User: How does an antibody grip a surface that mixes exposed hydrocarbon with charge? The target is a GreA/GreB family elongation factor from the Chryseobacterium group, possibly a single domain of it, and the binder is an Fv.

Target sequence: MEKIIFEKNDIRNYVKALISGKIEKLKNFIEFTLEASRDIKKTPKYDSMREEMQEEIYQMQKQLGALNDLQRNMAKVLNNPTEKVQLGSLVLTNKARFYISVSLGEFFFEGDRFYAISPESPMAKKMMGMRSGDAFTLNNIHQKIIEVI

Starting Fv: VH: DVQLQESGPSLVKPSQTLSLTCSVTGDSITNQGWSWIRKFPGNRLEYMGYVKYGNRTFYNPSLKSRISITRDTSKNQYYLDLNSVTTEDTATYYCANLGGDYWGQGTLVTVSA VL: DIVLTQSPATLSVTPGNSVSLSCRASQSVEAALHWYQQKSHESPRLLIKYVMFLQSGIPSRFSGSGSGTDFTLSINSVETEDFGMYFCQQTLNDPRTFGGGTKLEIK

Modelled complex:
């Protein structure tokens, strides 16, 4: 049987670049929204419109903070091969591909679906310390670990 | 260190099948995915397709099902077959790994009567 | 197919000056954008993977930036060995596609 092989450094760099791209995109949208908010007429008639835009900007700034946290945490993820599930592991099950890293969620790499999850997530906690051949159940879904990389 | 080398004819007649071999040394071909890319006169690059684990393949639809990429793990080689060639298939053909880190030197194939 | 448009088609520069090469995608390629150099009679050489990650052996004067649809390759203080063709490539969607290239030549 042919071994499934993924370059961990490439996946790590791709995830880092995805986070960086999301940060840049959101910063640009915040700047655009700030410019638009300055164009709204400053009369009582438009007060609620300005308040809604300011709330929208605040929510985007909170989202940016969360992305900056992901970026910071992603810098801590190492490329070392792993035999048991830990931070930095690629975990291939009979149902999914997990990258134990940060809570980025679903991404596609070279045509394959992956899930970036933090070590604190319920799924990662269930798998932590497991090896190839181990099985677990979460939310009535049974999975068998095929390979830990 | 991984090395790739293209081999095959430099001249092919229209309507024939172009067959090229990429010989890989320094690693097993089962450890990566492998591509064929060509460069036309005028410096336009076209990604033709790849083969990867499980003999999973992708072929560029622009080649209208004329293309086949296969591999022979016992010889550590993979192959390009391009059917029904025309003069528009004249190009330099490269083999490369899927990641793009390793390329062969390229082989010029001219399609001419 | 995702079309990658590189500009300018030709860039003339005096060695020592800095340049930027543009690659624009017809739709978002997220972070799956890579840069290659190809000199006359040579195979393409991978410079940068995933927008900004410099490959081993590539001089630090090369850098990449951008996201989504707009990407830039920068060369700080061009050296004579840098002249040649530069291609961007996207690998988000099959068929993987290359840009049309930018020729970097001596002014």

Advisor: It has to cover the nonpolar patches while leaving charged groups a partner or access to water. Every structure and binding outcome here is a computational prediction, with nothing measured. Numbering runs sequentially along each chain, with HC for heavy and LC for light.

The LC lies against a target helix bearing Asp10, Asn13, Tyr14, Lys16, Ala17 and Leu18, and also reaches Phe109. The HC meets target Glu2 and Ile4 in a loop and Asp112 on a strand.

User: The starting Fv is our working design. What does LC E30L do to the strength of the complex?

Advisor: It greatly weakens it, by prediction. LC Glu30, in CDR-L1, rests against target Leu18. Leucine looks like a natural partner for that nonpolar neighbor, but the variant yields no reliable pose, so there are no new contacts to explain the loss. The mutation is dropped.

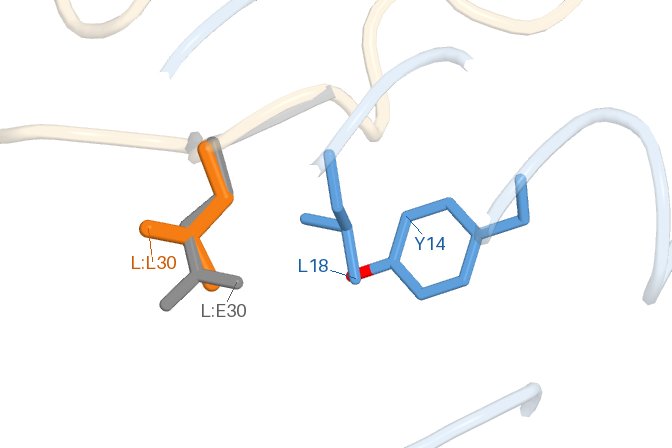
LC E30L beside target Tyr14 and Leu18, with the old side chain gray, the new one orange and the target's residues blue. These views use one predicted model apiece and draw its polar contacts as dashes; the text counts only contacts that most of the models share.

User: Does LC Y50K improve complementarity at the interface?

Advisor: No, predicted binding becomes much worse. LC Tyr50, in CDR-L2, lies against target Asp10, Asn13, Tyr14 and Phe109. With lysine, the Fv cannot be placed with confidence. Lysine could in principle pair with Asp10, but a flexible charged chain is probably a poor substitute for a broad ring among aromatic neighbors. Tyrosine stays.

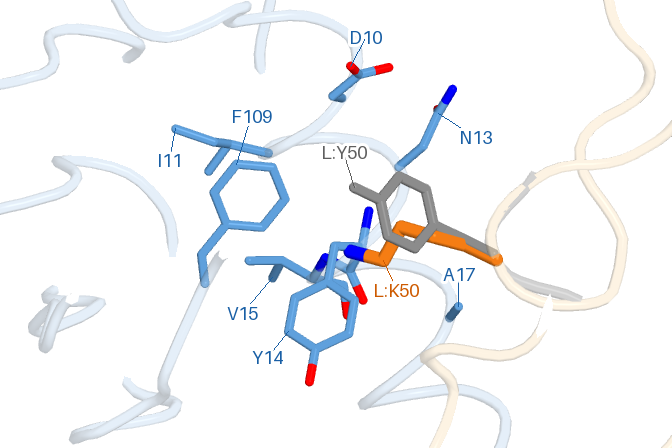
LC Y50K laid onto the earlier design's pose, near target Asp10, Asn13, Tyr14 and Phe109.

User: Does HC F58N + LC L92N weaken the interaction with the target?

Advisor: No, the modelled interaction tightens greatly. HC position 58, in CDR-H2, has no lasting target contact as either phenylalanine or asparagine. LC position 92, in CDR-L3, only grazes target Tyr14 before and after, so the contacts do not explain the gain.

Both mutations replace a hydrophobic side chain with a small polar one, which may suit positions the target leaves uncovered, but neither can be credited alone. Both enter the working design.

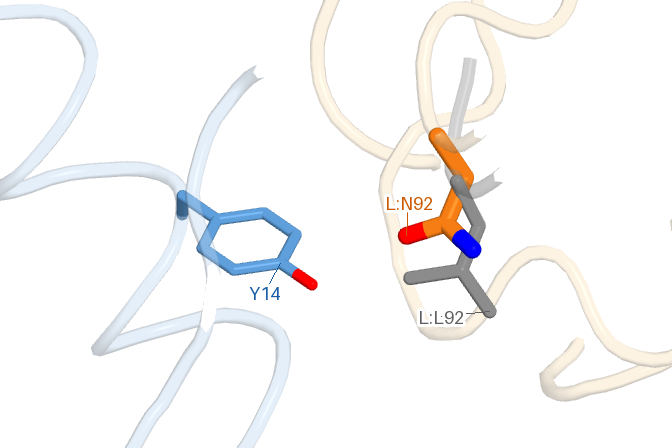
LC L92N next to target Tyr14.

User: What does HC T30M do to the strength of the complex?

Advisor: Nothing notable is predicted. HC Thr30, in CDR-H1, sits against target Glu2, and methionine does the same. The longer side chain finds no additional partner and offers nothing to the carboxylate, which may be why little changes. Threonine is kept.

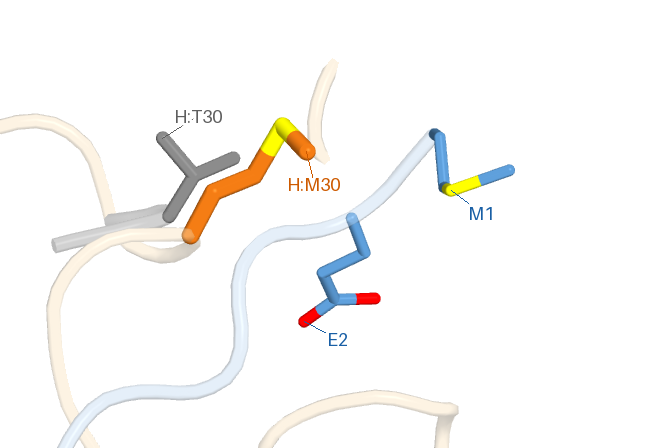
HC T30M near target Met1 and Glu2.

User: With both asparagines in place, does LC E30L improve complementarity?

Advisor: Yes, predicted binding improves. In the working design, LC Glu30 only brushes target Tyr14 and Leu18, whereas leucine settles against Leu18. Hydrocarbon meeting hydrocarbon plausibly helps here.

The same mutation fared badly in the starting Fv, however, so its benefit depends on the background, and the contacts do not reveal why. LC Leu30 joins the working design.

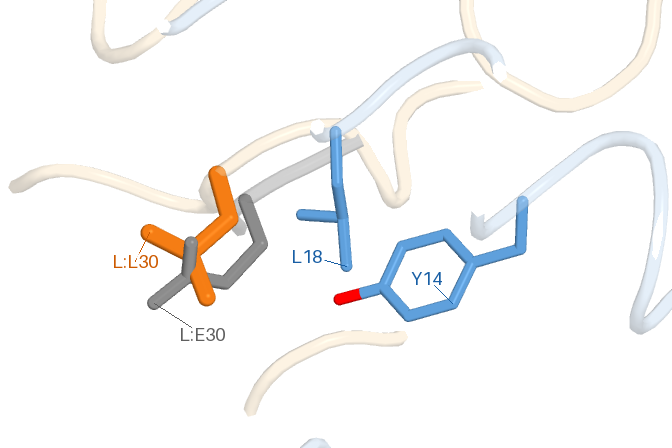
LC E30L alongside target Tyr14 and Leu18.

User: Does HC Y53L + LC F53V weaken the interaction?

Advisor: Yes, it is expected to weaken it severely. HC Tyr53, in CDR-H2, leans on target Ile4, while LC Phe53, in CDR-L2, covers target Asn13 and Lys16. The variant has no dependable pose. Trading both rings for smaller aliphatic groups may remove packing surface from both chains, though this step cannot divide the blame. Neither mutation is kept.

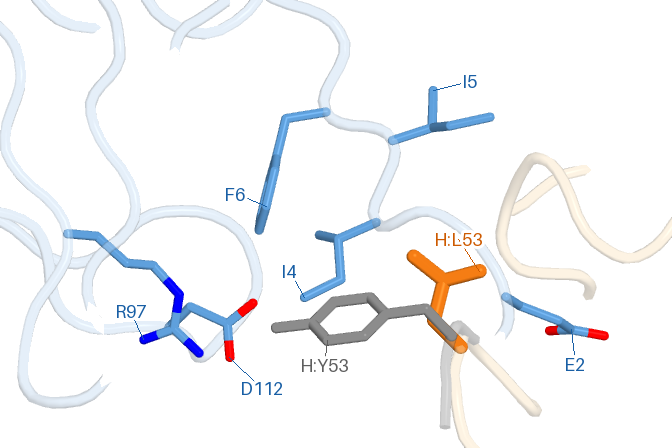
HC Y53L among target Glu2, Ile4, Arg97 and Asp112.

User: What does HC N31F + LC A31Y do to the strength of the complex?

Advisor: It sharply weakens the computed complex. HC Asn31, in CDR-H1, makes only glancing contact with target Ile5. LC Ala31, in CDR-L1, nestles against target Tyr14, Ala17 and Leu18. With both enlarged, no convincing arrangement emerges. A tyrosine could crowd the helix where a methyl group fits, but the phenylalanine may also be responsible. Both are discarded.

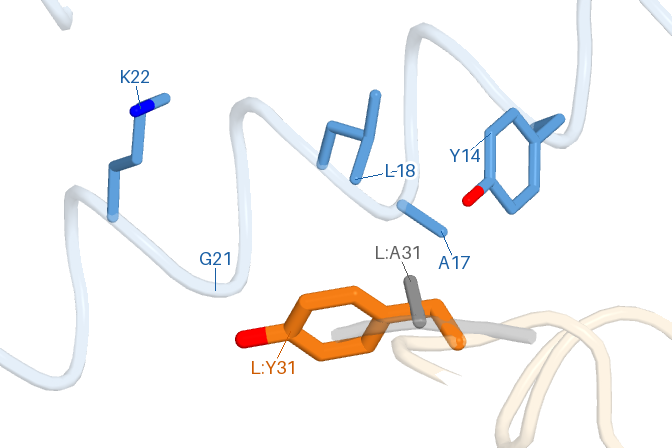
LC A31Y facing target Tyr14, Ala17, Leu18 and Gly21.

User: Does LC Y50A improve complementarity?

Advisor: No, modelled binding worsens. Alanine still touches target Tyr14 but gives up the tyrosine's contacts with Asp10, Asn13 and Phe109. Elsewhere, HC Asn31 now packs against target Ile5, and HC Tyr53 hydrogen-bonds to target Arg97 and meets Asp112. Those gains apparently fail to make up for the missing ring, and the working design is unchanged.

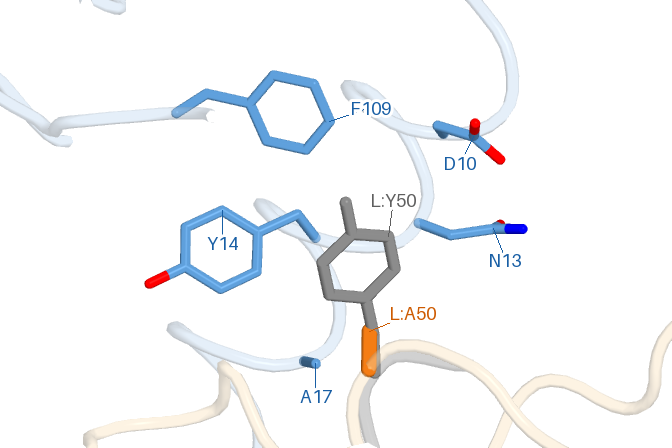
LC Y50A with target Asp10, Asn13, Tyr14 and Phe109.

User: Does LC K49R weaken the interaction?

Advisor: Yes, the prediction is a much weaker interaction. LC Lys49, a framework residue, lies against target Asp10 and forms a salt bridge with it. Arginine preserves the charge, yet gives no trustworthy pose. Its larger, flat guanidinium group may not fit where the lysine's amine does, suggesting that charge alone is insufficient. Lysine remains.

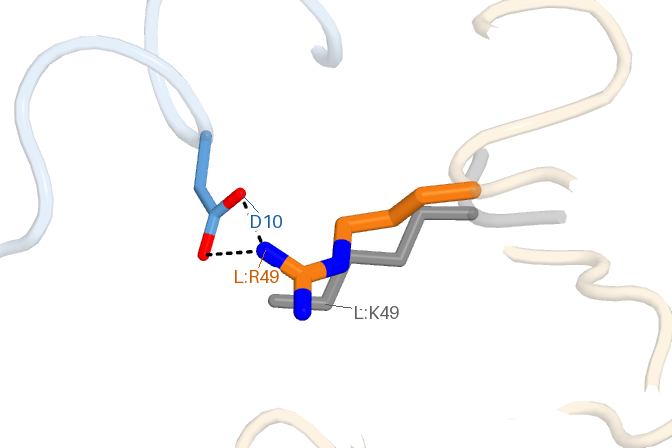
LC K49R beside target Asp10.

User: What does LC F53I do to the strength of the complex?

Advisor: It weakens it greatly in the predictions. LC Phe53 spans target Asn13 and Lys16, but isoleucine reaches only Asn13, and LC Lys49 also stops packing against target Asp10. LC Met52 gains contact with target Ser20, and LC Arg96 forms a salt bridge with target Glu110, without rescuing the design.

A flat ring probably covers this stretch of helix better than a short, branched chain, which would also fit the earlier result involving valine. Phenylalanine is retained.

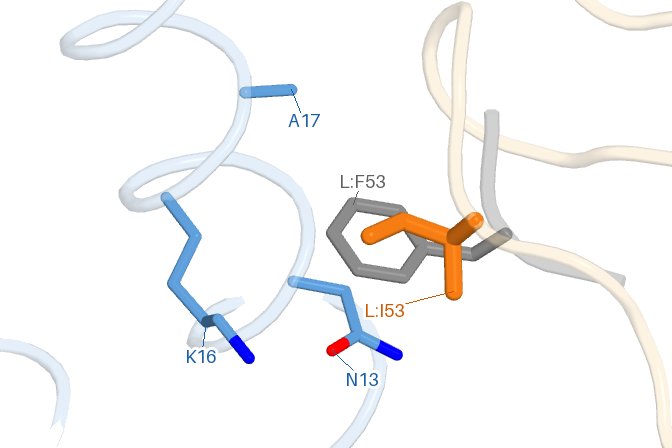
LC F53I near target Asn13, Lys16 and Ala17.

User: Does LC Y50T improve complementarity?

Advisor: No, computed binding is far worse. Like alanine, threonine keeps only target Tyr14 among the tyrosine's partners. LC Ala31 also loses target Leu18, while HC Asn31 picks up target Ile5. Threonine offers a hydroxyl but lacks the ring's reach, and the results with lysine and alanine likewise suggest that the ring matters. The mutation is set aside.

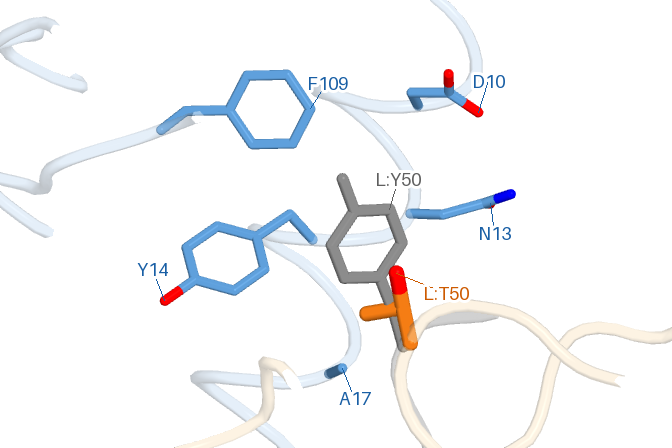
LC Y50T among target Asp10, Asn13, Tyr14 and Phe109.

User: Does LC A31I + LC Y50T weaken the interaction?

Advisor: Yes, it is predicted to weaken it drastically. LC Ala31 and Tyr50 both contact target Tyr14 and cover the helix on either side of it. With both replaced, the pose is too uncertain to read. Y50T is already very damaging alone, so isoleucine evidently does not compensate, but its own effect is unknown. Neither mutation is carried forward.

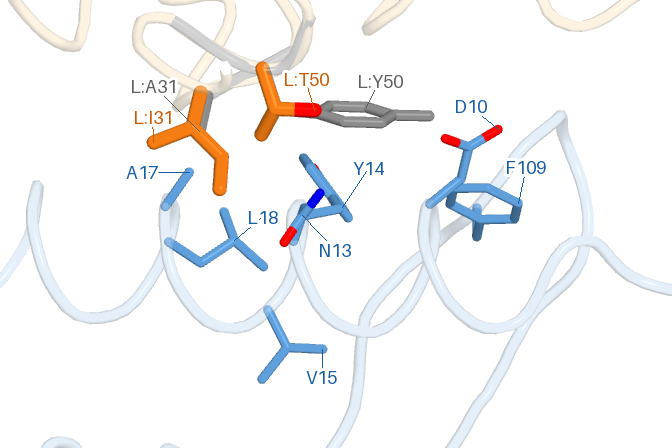
LC A31I + LC Y50T laid onto the earlier design's pose, near target Asp10, Tyr14, Ala17, Leu18 and Phe109.

User: What does HC L98I do to the strength of the complex?

Advisor: Its expected strength stays about the same. HC position 98, in CDR-H3, rests on target Glu110 as either leucine or isoleucine. HC Asn31 gains packing with target Ile5, while LC Tyr50 loses target Asn13. The isomers presumably supply similar nonpolar surface, and leucine stays.

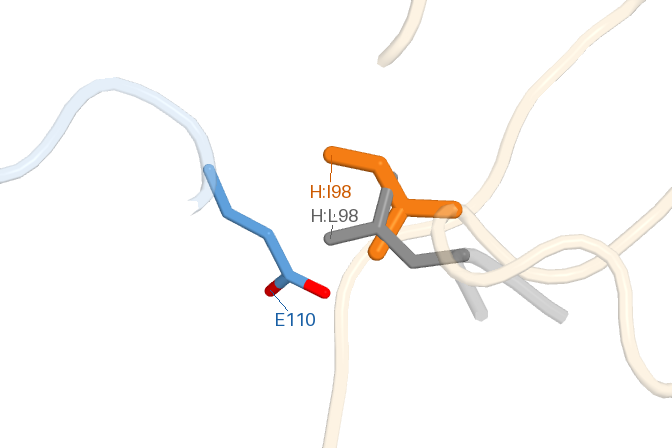
HC L98I against target Glu110.

User: Does HC Y53W improve complementarity?

Advisor: No, predicted binding is essentially unchanged. HC Tyr53 contacts target Ile4, and tryptophan extends that to Glu2 and Ile5. The loop seems to accommodate a larger ring, but wider contact brings no clear advantage. The working design keeps tyrosine.

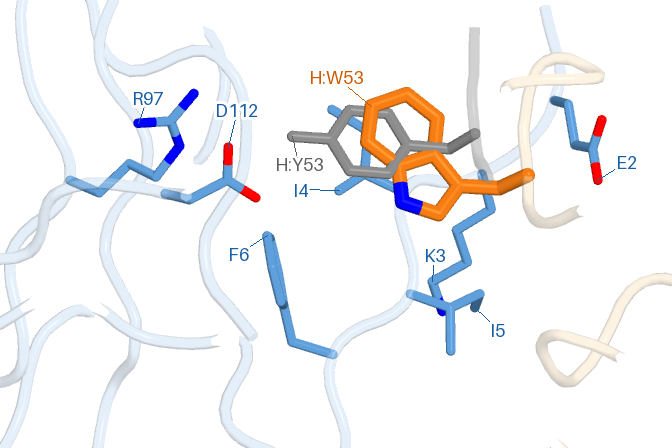
HC Y53W beside target Glu2, Ile4 and Ile5.

User: Which design comes out best overall?

Advisor: The one carrying HC F58N + LC L92N + LC E30L. It is predicted to bind far better than the starting Fv, and its interface is modelled with confidence.

Final Fv: VH: DVQLQESGPSLVKPSQTLSLTCSVTGDSITNQGWSWIRKFPGNRLEYMGYVKYGNRTNYNPSLKSRISITRDTSKNQYYLDLNSVTTEDTATYYCANLGGDYWGQGTLVTVSA VL: DIVLTQSPATLSVTPGNSVSLSCRASQSVLAALHWYQQKSHESPRLLIKYVMFLQSGIPSRFSGSGSGTDFTLSINSVETEDFGMYFCQQTNNDPRTFGGGTKLEIK

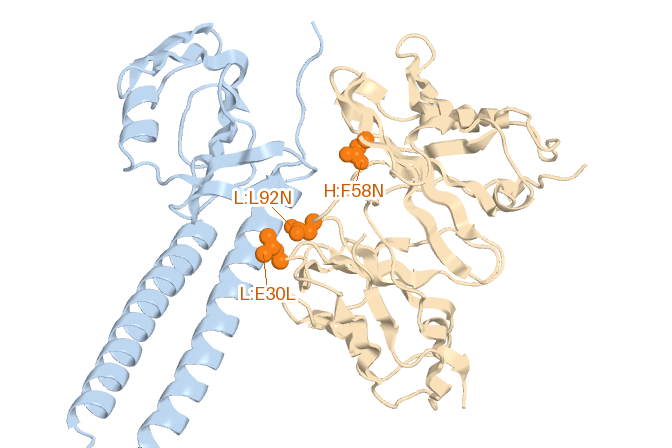
The whole final complex, with the target pale blue, the binder pale orange and the side chains that differ from the start as orange spheres.

User: What does this target want from a binder?

Advisor: The predictions favor close LC coverage of the helix: tyrosine at 50 against target Asp10, Asn13, Tyr14 and Phe109, phenylalanine at 53 over Asn13 and Lys16, and lysine at 49 paired with Asp10. LC Ala31 and Met52 meet target Ala17, although neither is varied alone. They also favor asparagines at HC 58 and LC 92 as a pair and, in that background, leucine at LC 30 against target Leu18.

On the HC, Arg71 and the Gly54 backbone hold target Glu2, while Lys52 forms a salt bridge with target Asp112 and a hydrogen bond to the Glu110 backbone. HC Arg56 ends up near target Arg97, a possible repulsion. These positions go untested. The HC tolerates methionine at 30, tryptophan at 53 and isoleucine at 98 without predicted gain.

The predictions argue against replacing the rings at LC 50 and 53 with nonaromatic side chains, swapping LC Lys49 for arginine, or placing bulky aromatics at position 31 of both chains together.